Substitutions in a minibinder against bacterial dihydrofolate reductase

The target was a bacterial dihydrofolate reductase, the enzyme that reduces dihydrofolate to tetrahydrofolate. The site lay mainly in its N-terminal portion, on a surface of loops and short stretches of helix.

Target sequence: MKIILIAAMAKNRVIGRDNAIPWHIPGEQQRFKAITMGHTLIMGRKTFESIGRALPGRKTIIISRNIEYQAKGCLTATSLTEALALCPKEATIFIAGGGEIYRQALEMAEAIYLTVLDREVDGEVLFPEFDPEQLRKISAERVNGPEAYTFSVYQR

Starting binder, 85 residues: SREREEAIEAVVEAAEGFGPDELREAKEALIEALKSMELEDIKYLKKLFNIYLDAVDDPEKIEVLDEILTVIQKGAEEAYRRRRQ

Here is the predicted structure of the unmutated complex.
């Protein structure tokens, strides 16, 4: 079982804000699709509802405390532990948010795939801090454009 | 509202049948339309266009859809600022 956090955040670590749309990053969605295709996504209910549907070609498991929660084409779980128990032993699993789910999964992840914008954004939900001694940056790709960012891979 | 959500769904469904040039025309029309939309409707529009973008493999359509989403994002930011006034 291979657990990877995948996220986009502002320079100040913001990943979300209630009742706001923080950004659109040209090209980032296609990178996300290419990385995750054929694999499993685990995410919280709010993150799933912002996406709006099960993403084709990716097995989606939604974490919600509401045992009755259902979404077409998805599996549901009431905890990260329960969600992981639904996965095959050889699965590659991408944790796609939100902030609480990232926090819970961080210590079990072998890698973080992280897009960081060149700007700060107001918001309350942060990506968790992580120890660079335990998760070392092994690559970085700078992408210039109207929404400049760096895509980095951190690995244990 | 349900009525506005259905209208937005119809717009995106129509756009799914467009080629790249028709999408460019739609982008230009959308710039003005966004000025009168409420934030919640713009958020729904963005969601549906992201779903559309995820399903497309044509590089030219992908490029235009990213431009459309940039326009939608700017509209959302302007609507957010209006709410705060």
């Amino acid at each position: 079982m291979k657990i990877i956090l995948i996220a986009a955040m502002a320079k100040n670590r913001v990943i979300g804000r209630d009742n706001a749309i923080p950004w659109h990053i040209p090209g980032e969605q296609q990178r996300f699709k290419a990385i995750t295709m054929g694999h499993t996504l685990i995410m919280g209910r709010k993150t799933f509802e912002s996406i709006g549907r099960a993403l084709p070609g990716r097995k989606t498991i939604i974490i919600s405390r509401n045992i009755e929660y259902q979404a077409k084409g998805c599996l549901t779980a009431t905890s990260l532990t329960e969600a992981l128990a639904l996965c095959p032993k050889e699965a590659t699993i991408f944790i796609a948010g939100g902030g609480e789910i990232y926090r819970q999964a961080l210590e079990m992840a072998e890698a973080i795939y992280l897009t960081v914008l060149d700007r700060e954004v107001d918001g309350e939900v942060l990506f968790p801090e992580f120890d660079p001694e335990q998760l070392r940056k092994i690559s970085a790709e700078r992408v210039n454009g109207p929404e400049a960012y760096t895509f980095s891979v951190y690995q244990r | 509202s349900r009525e506005r959500e259905e209208a937005i769904e119809a717009v995106v469904e129509a756009a799914e049948g467009f080629g790249p040039d028709e999408l460019r025309e739609a982008k230009e029309a959308l710039i003005e339309a966004l000025k009168s939309m409420e934030l919640e409707d713009i958020k729904y529009l963005k969601k549906l266009f992201n779903i559309y973008l995820d399903a497309v493999d044509d590089p030219e359509k992908i490029e235009v859809l990213d431009e459309i989403l940039t326009v939608i994002q700017k509209g959302a930011e302007e609507a957010y600022r209006r709410r705060r006034q």

The binder met the target with its third and fourth helices and the loop between them. The third helix lay against target residues including I21, Q29 and E49 to R53, the loop reached target K33, and the fourth helix ran past target Q30, P26 and H24 toward R17. All structures and outcomes here came from computational modelling and scoring of the interface, with nothing measured by experiment. Each candidate carried one substitution in the best design so far, the incumbent, and was compared with it.

1. The first candidate changed E to K at position 63, and predicted binding was essentially unchanged. Neither side chain made a lasting contact with the target from this spot on the fourth helix, which probably explained why reversing the charge mattered so little. The starting design remained the incumbent.

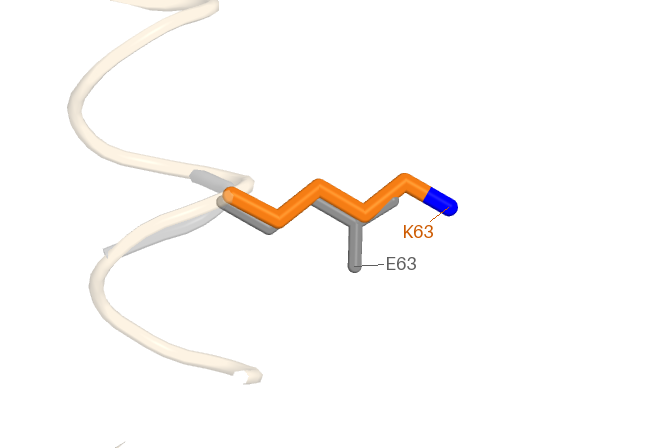
E to K at binder position 63, with no target residue near enough to draw; close-ups show the old side chain in gray, the new one in orange and target residues in blue. Dashes in these pictures mark polar contacts in a single prediction; the text goes by what most predictions agree on, which may be fewer bonds.

2. With V to T at position 56, predicted binding was far weaker, and the substitution was dropped. In the connecting loop, binder V56 had hydrogen-bonded through its backbone to target K33. The variant could not be placed reliably on the target. Threonine has the same backbone and nearly the same shape, so the old contact did not explain the loss; the added hydroxyl may have unsettled the loop.

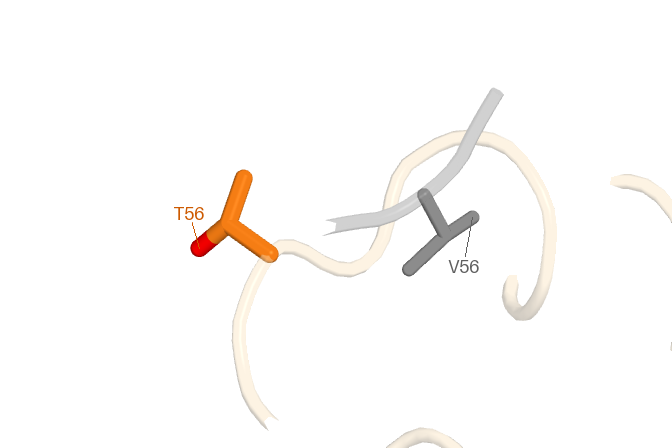
V to T at binder position 56, laid onto the incumbent's pose, with no target residue near enough to draw.

3. Changing N to R at position 50 gave a candidate that was superior by the score, and it became the incumbent. Binder N50, in the third helix, had rested against target Q29 and hydrogen-bonded to it through the backbone. Arginine kept both interactions and added a side-chain hydrogen bond to the same glutamine. A longer polar side chain may have suited this spot, though the new bond was not necessarily the cause.

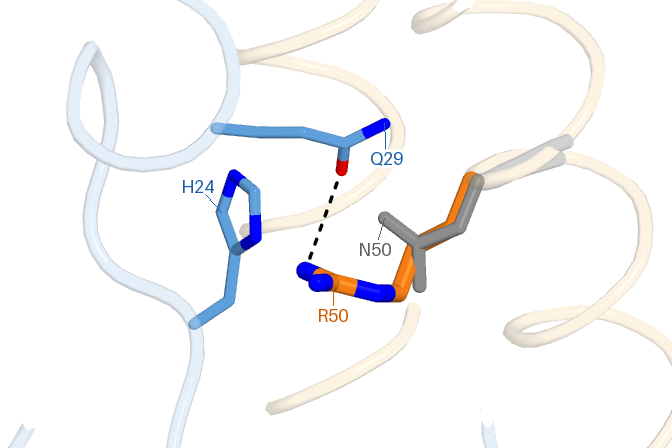
N to R at binder position 50, with target H24 and Q29.

4. The substitution of A to Q at position 76 produced what was expected to be a stronger binder, and it was carried forward alongside R50. Binder A76, in the fourth helix, had sat against target I21, which the glutamine only grazed. Binder K43 and K46 also lost their close packing with that isoleucine, and binder Q73 lost its hydrogen bond to the isoleucine's backbone. In exchange, binder K43 gained a salt bridge and a hydrogen bond with target D18, although binder E40 also came near that like-charged residue. The benefit therefore seemed indirect, arising from a rearranged fit against this target loop.

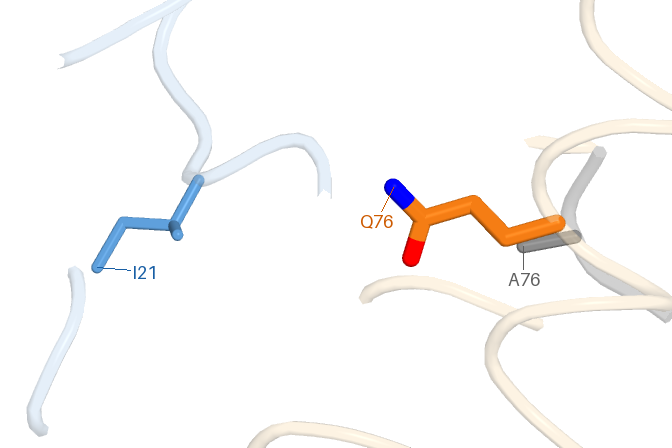
A to Q at binder position 76, with target I21.

5. After D to E at position 66, predicted binding stayed about level, and the incumbent kept its aspartate. Both residues, in the fourth helix, lay against target P26 and hydrogen-bonded to target H24 and the backbone of target G27. The site apparently accepted a carboxylate at either length.

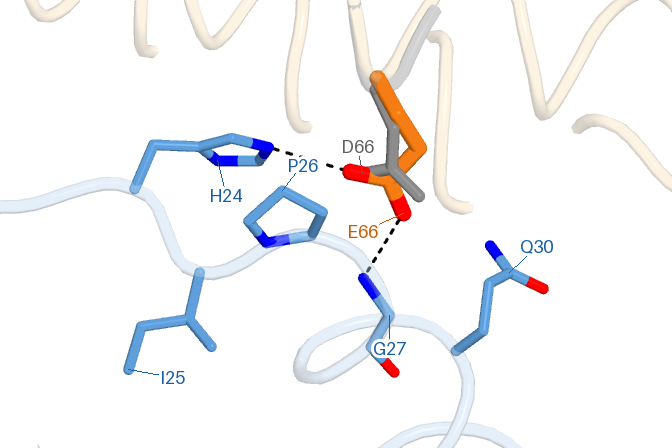
D to E at binder position 66, with target H24, I25, P26, G27 and Q30.

6. The candidate with R to E at position 50 was about equal by the score, so R50 stayed. Glutamate retained the backbone hydrogen bond to target Q29 but gave up arginine's side-chain bond and close packing there. Neither those contacts nor a positive charge therefore appeared essential. Arginine and glutamate both reach farther than the original asparagine, but the contacts did not establish whether length was what mattered.

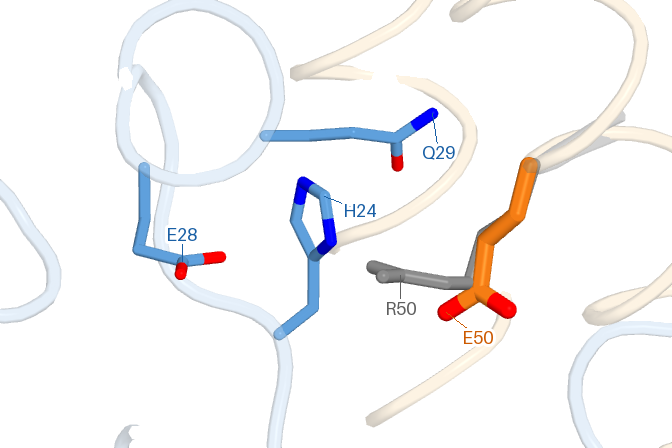
R to E at binder position 50, with target H24, E28 and Q29.

7. Replacing Q with leucine, Q to L at position 73, left a candidate expected to be a much weaker binder, and it was set aside. Binder Q73 had lain against target W23 and H24 from the fourth helix, whereas the variant had no dependable binding position. Leucine is branched and nonpolar, and it may have fitted poorly beside a loop that presented backbone polar groups and a histidine.

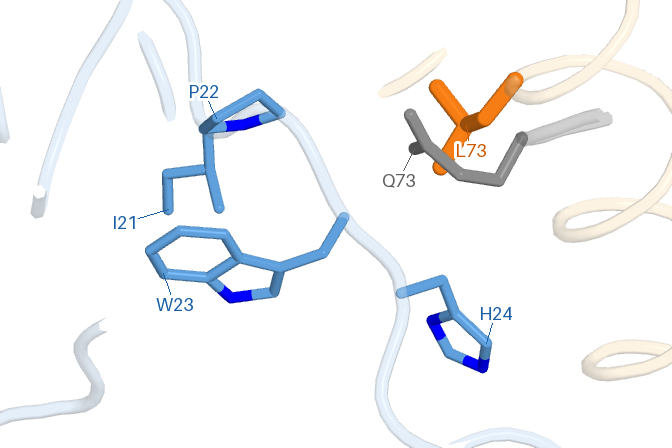
Q to L at binder position 73, laid onto the incumbent's pose, with target I21, P22, W23 and H24.

8. Predicted binding fell sharply with E to V at position 77, and the incumbent stood. Binder E77, in the fourth helix, had formed a salt bridge with target R17; valine made no persistent contact. The binder also shifted on the target, so that its K43 lost both interactions with target D18 and its E40 moved away from that residue. The salt bridge may have held this end of the interface in register, although valine's low helix propensity could also have contributed.

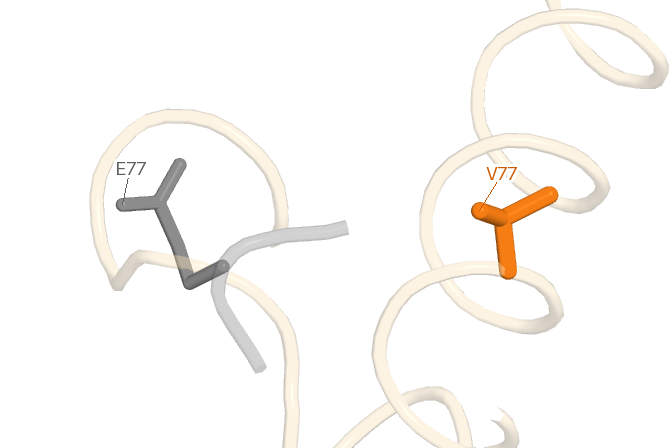
E to V at binder position 77, with the old binder laid onto the new pose and no target residue near enough to draw.

9. The substitution of R to I at position 83 was greatly inferior by the score and was discarded. Near the end of the fourth helix, binder R83 had paired its positive charge with target D18. With isoleucine, the modelling did not settle on a trustworthy complex. A short nonpolar side chain could not replace that salt bridge, which plausibly accounted for the loss.

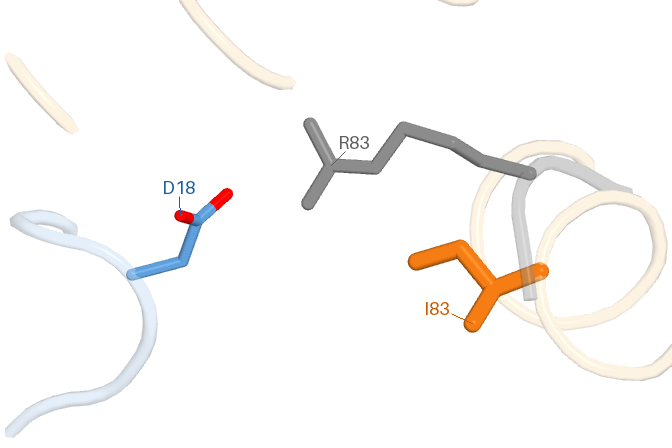
R to I at binder position 83, laid onto the incumbent's pose, with target D18.

10. For T to D at position 70, predicted binding was weaker, so threonine was retained. Binder T70, in the fourth helix, had only brushed target H24 and P26, and aspartate kept just the light contact with the histidine. So small a change explained little. A second carboxylate one turn from binder D66 may have been unfavorable.

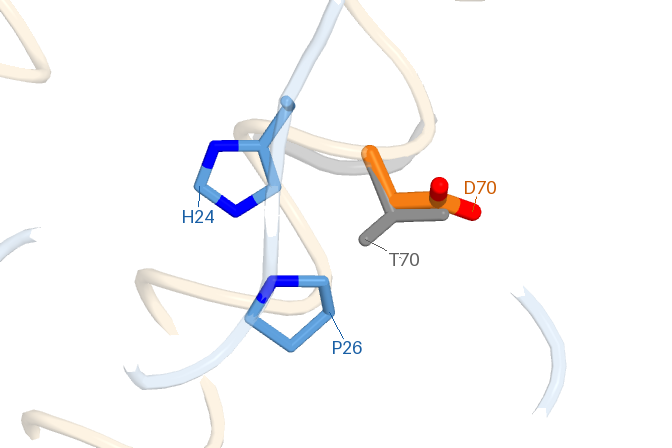
T to D at binder position 70, with target H24 and P26.

11. A candidate bearing Y to W at position 80 was expected to be a far weaker binder and went no further. Binder Y80, in the fourth helix, had rested against target R17, but the variant's placement was uncertain. Aromatic rings often pair well with arginine, so the result suggested a more specific need for tyrosine's smaller ring or its hydroxyl.

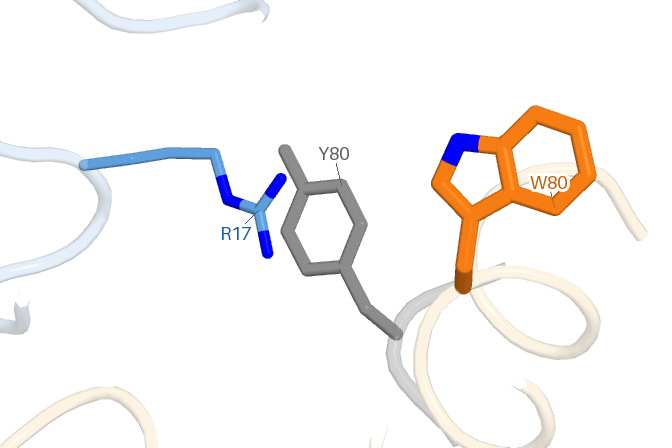
Y to W at binder position 80, laid onto the incumbent's pose, with target R17.

12. Changing L to W at position 69 made predicted binding much weaker, and the incumbent was unchanged. Binder L69 had offered a nonpolar surface to target H24 from the middle of the fourth helix. No reliable arrangement emerged with tryptophan, whose large, rigid ring probably could not reproduce leucine's fit.

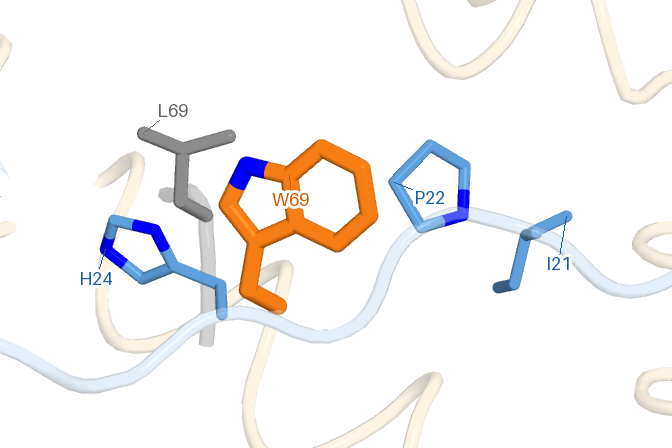
L to W at binder position 69, with target I21, P22 and H24.

13. The score barely distinguished I to V at position 62 from the incumbent, which kept its isoleucine. Early in the fourth helix, both side chains sat against target Q30. Valine is one carbon smaller but still branched and nonpolar, and that appeared to be enough.

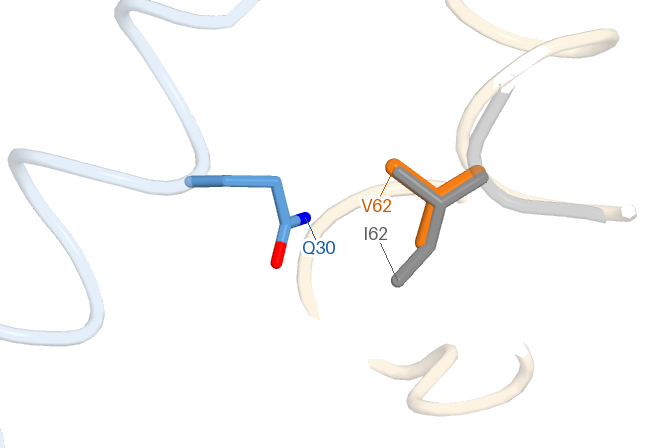
I to V at binder position 62, with target Q30.

14. With I to N at position 62, the candidate was far inferior by the score and was not kept. Where isoleucine had leaned on target Q30, asparagine gave no credible bound arrangement. Taken with the valine result, this suggested that the position needed nonpolar bulk despite its polar partner, perhaps partly to support the binder's own fold.

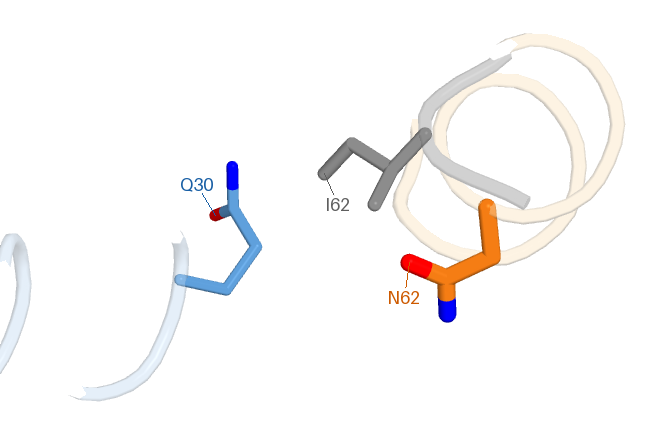
I to N at binder position 62, laid onto the incumbent's pose, with target Q30.

15. The substitution of L to I at position 53 yielded an expected weaker binder, so leucine stayed. In the third helix, binder L53 had lain against target Q29 and made a backbone hydrogen bond to target Q30. Isoleucine made only glancing contact with either, and the distant salt bridge between binder R83 and target D18 disappeared. Because the residues are isomers, branching nearer the backbone was the likely cause of the poorer fit.

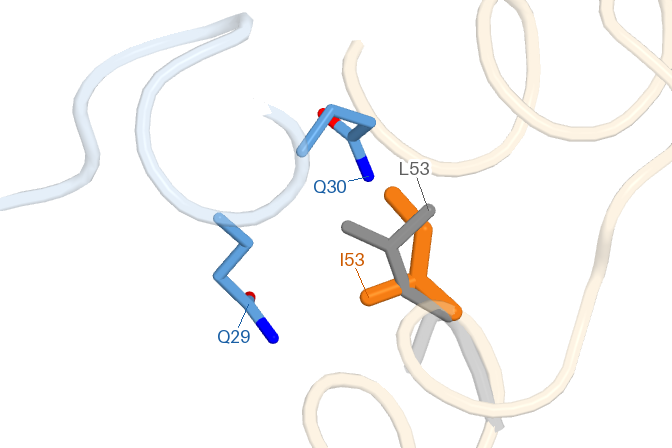
L to I at binder position 53, with target Q29 and Q30.

16. Predicted binding was far weaker with L to E at position 69, which was also passed over. Glutamate still lay against target H24, but binder R84 lost its salt bridge with target D122. Merely touching the histidine seemed insufficient. A charge in place of leucine's nonpolar surface may have disturbed how the fourth helix was seated.

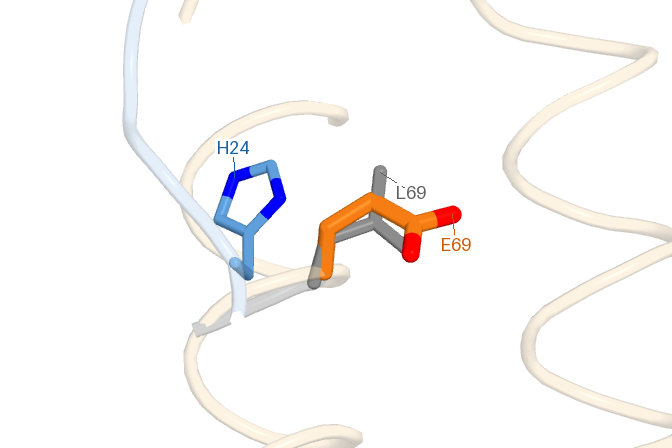
L to E at binder position 69, with target H24.

17. By the score, D to W at position 66 was greatly inferior, and the incumbent held. Binder D66 had fitted beside target P26 while hydrogen-bonding to target H24 and G27, but the variant could not be docked with any certainty. Unlike glutamate, tryptophan removed the carboxylate and added considerable bulk, and either change could have spoiled this polar contact.

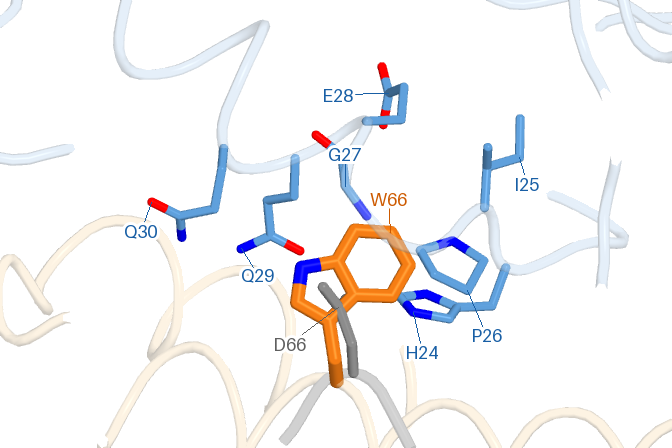
D to W at binder position 66, laid onto the incumbent's pose, with target H24 through Q30.

18. The candidate with L to G at position 69 was expected to be a much weaker binder and was not adopted. Glycine removed the side chain that had met target H24, and the modelled complex became unreliable. It may also have loosened the helix. With larger, charged and minimal replacements all faring badly, leucine's combination of size and nonpolar character appeared to matter.

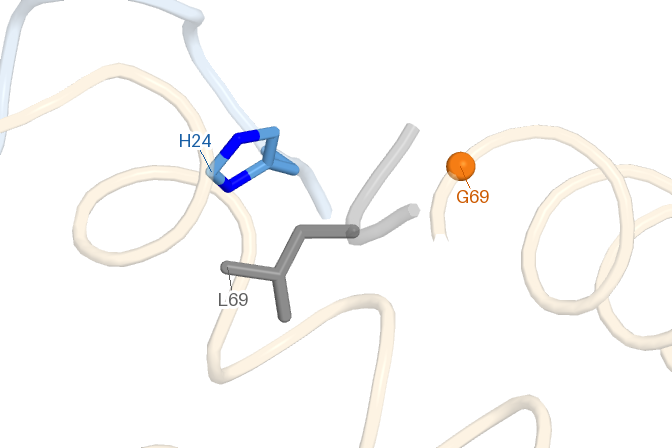
L to G at binder position 69, laid onto the incumbent's pose, with target H24.

The best design overall was candidate 4, which combined N to R at position 50 with A to Q at position 76. Its interface was modelled with confidence, and its predicted binding was far stronger than that of the starting design.

Final sequence: SREREEAIEAVVEAAEGFGPDELREAKEALIEALKSMELEDIKYLKKLFRIYLDAVDDPEKIEVLDEILTVIQKGQEEAYRRRRQ

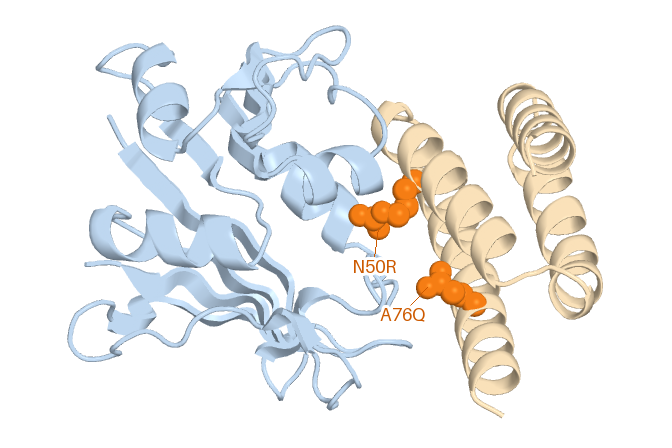
The whole final complex, with the target in pale blue, the binder in pale orange and the side chains that differed from the start as orange spheres.

For this target, the predictions favored a fourth helix with closely fitted side chains along its length. That meant a branched nonpolar residue, I or V, at binder position 62 against target Q30, and a carboxylate, D or E, at 66 beside target H24 and G27. Binder L69 against target H24 and binder Q73 against target W23 and H24 were both preferred to the replacements tried, while Q outperformed A at binder position 76, probably indirectly. At the far end, the models favored binder E77 and Y80 against target R17, and binder R83 opposite target D18.

On the third helix and loop, they favored binder L53 against target Q29 and Q30, V at 56, and R at 50, where E did about as well. The final model also held salt bridges from binder K43, D54, D57 and R84 to target D18, R58, K33 and D122 respectively, though none of those binder positions was varied. Binder position 63 tolerated either charge.

The predictions argued against tryptophan at binder positions 66, 69 and 80, nonpolar replacements at 73, 77 and 83, asparagine at 62, glutamate or glycine at 69, and aspartate at 70. Even the conservative-looking threonine at 56 and isoleucine at 53 were predicted to weaken binding, so similarity between side chains was an unreliable guide at this site.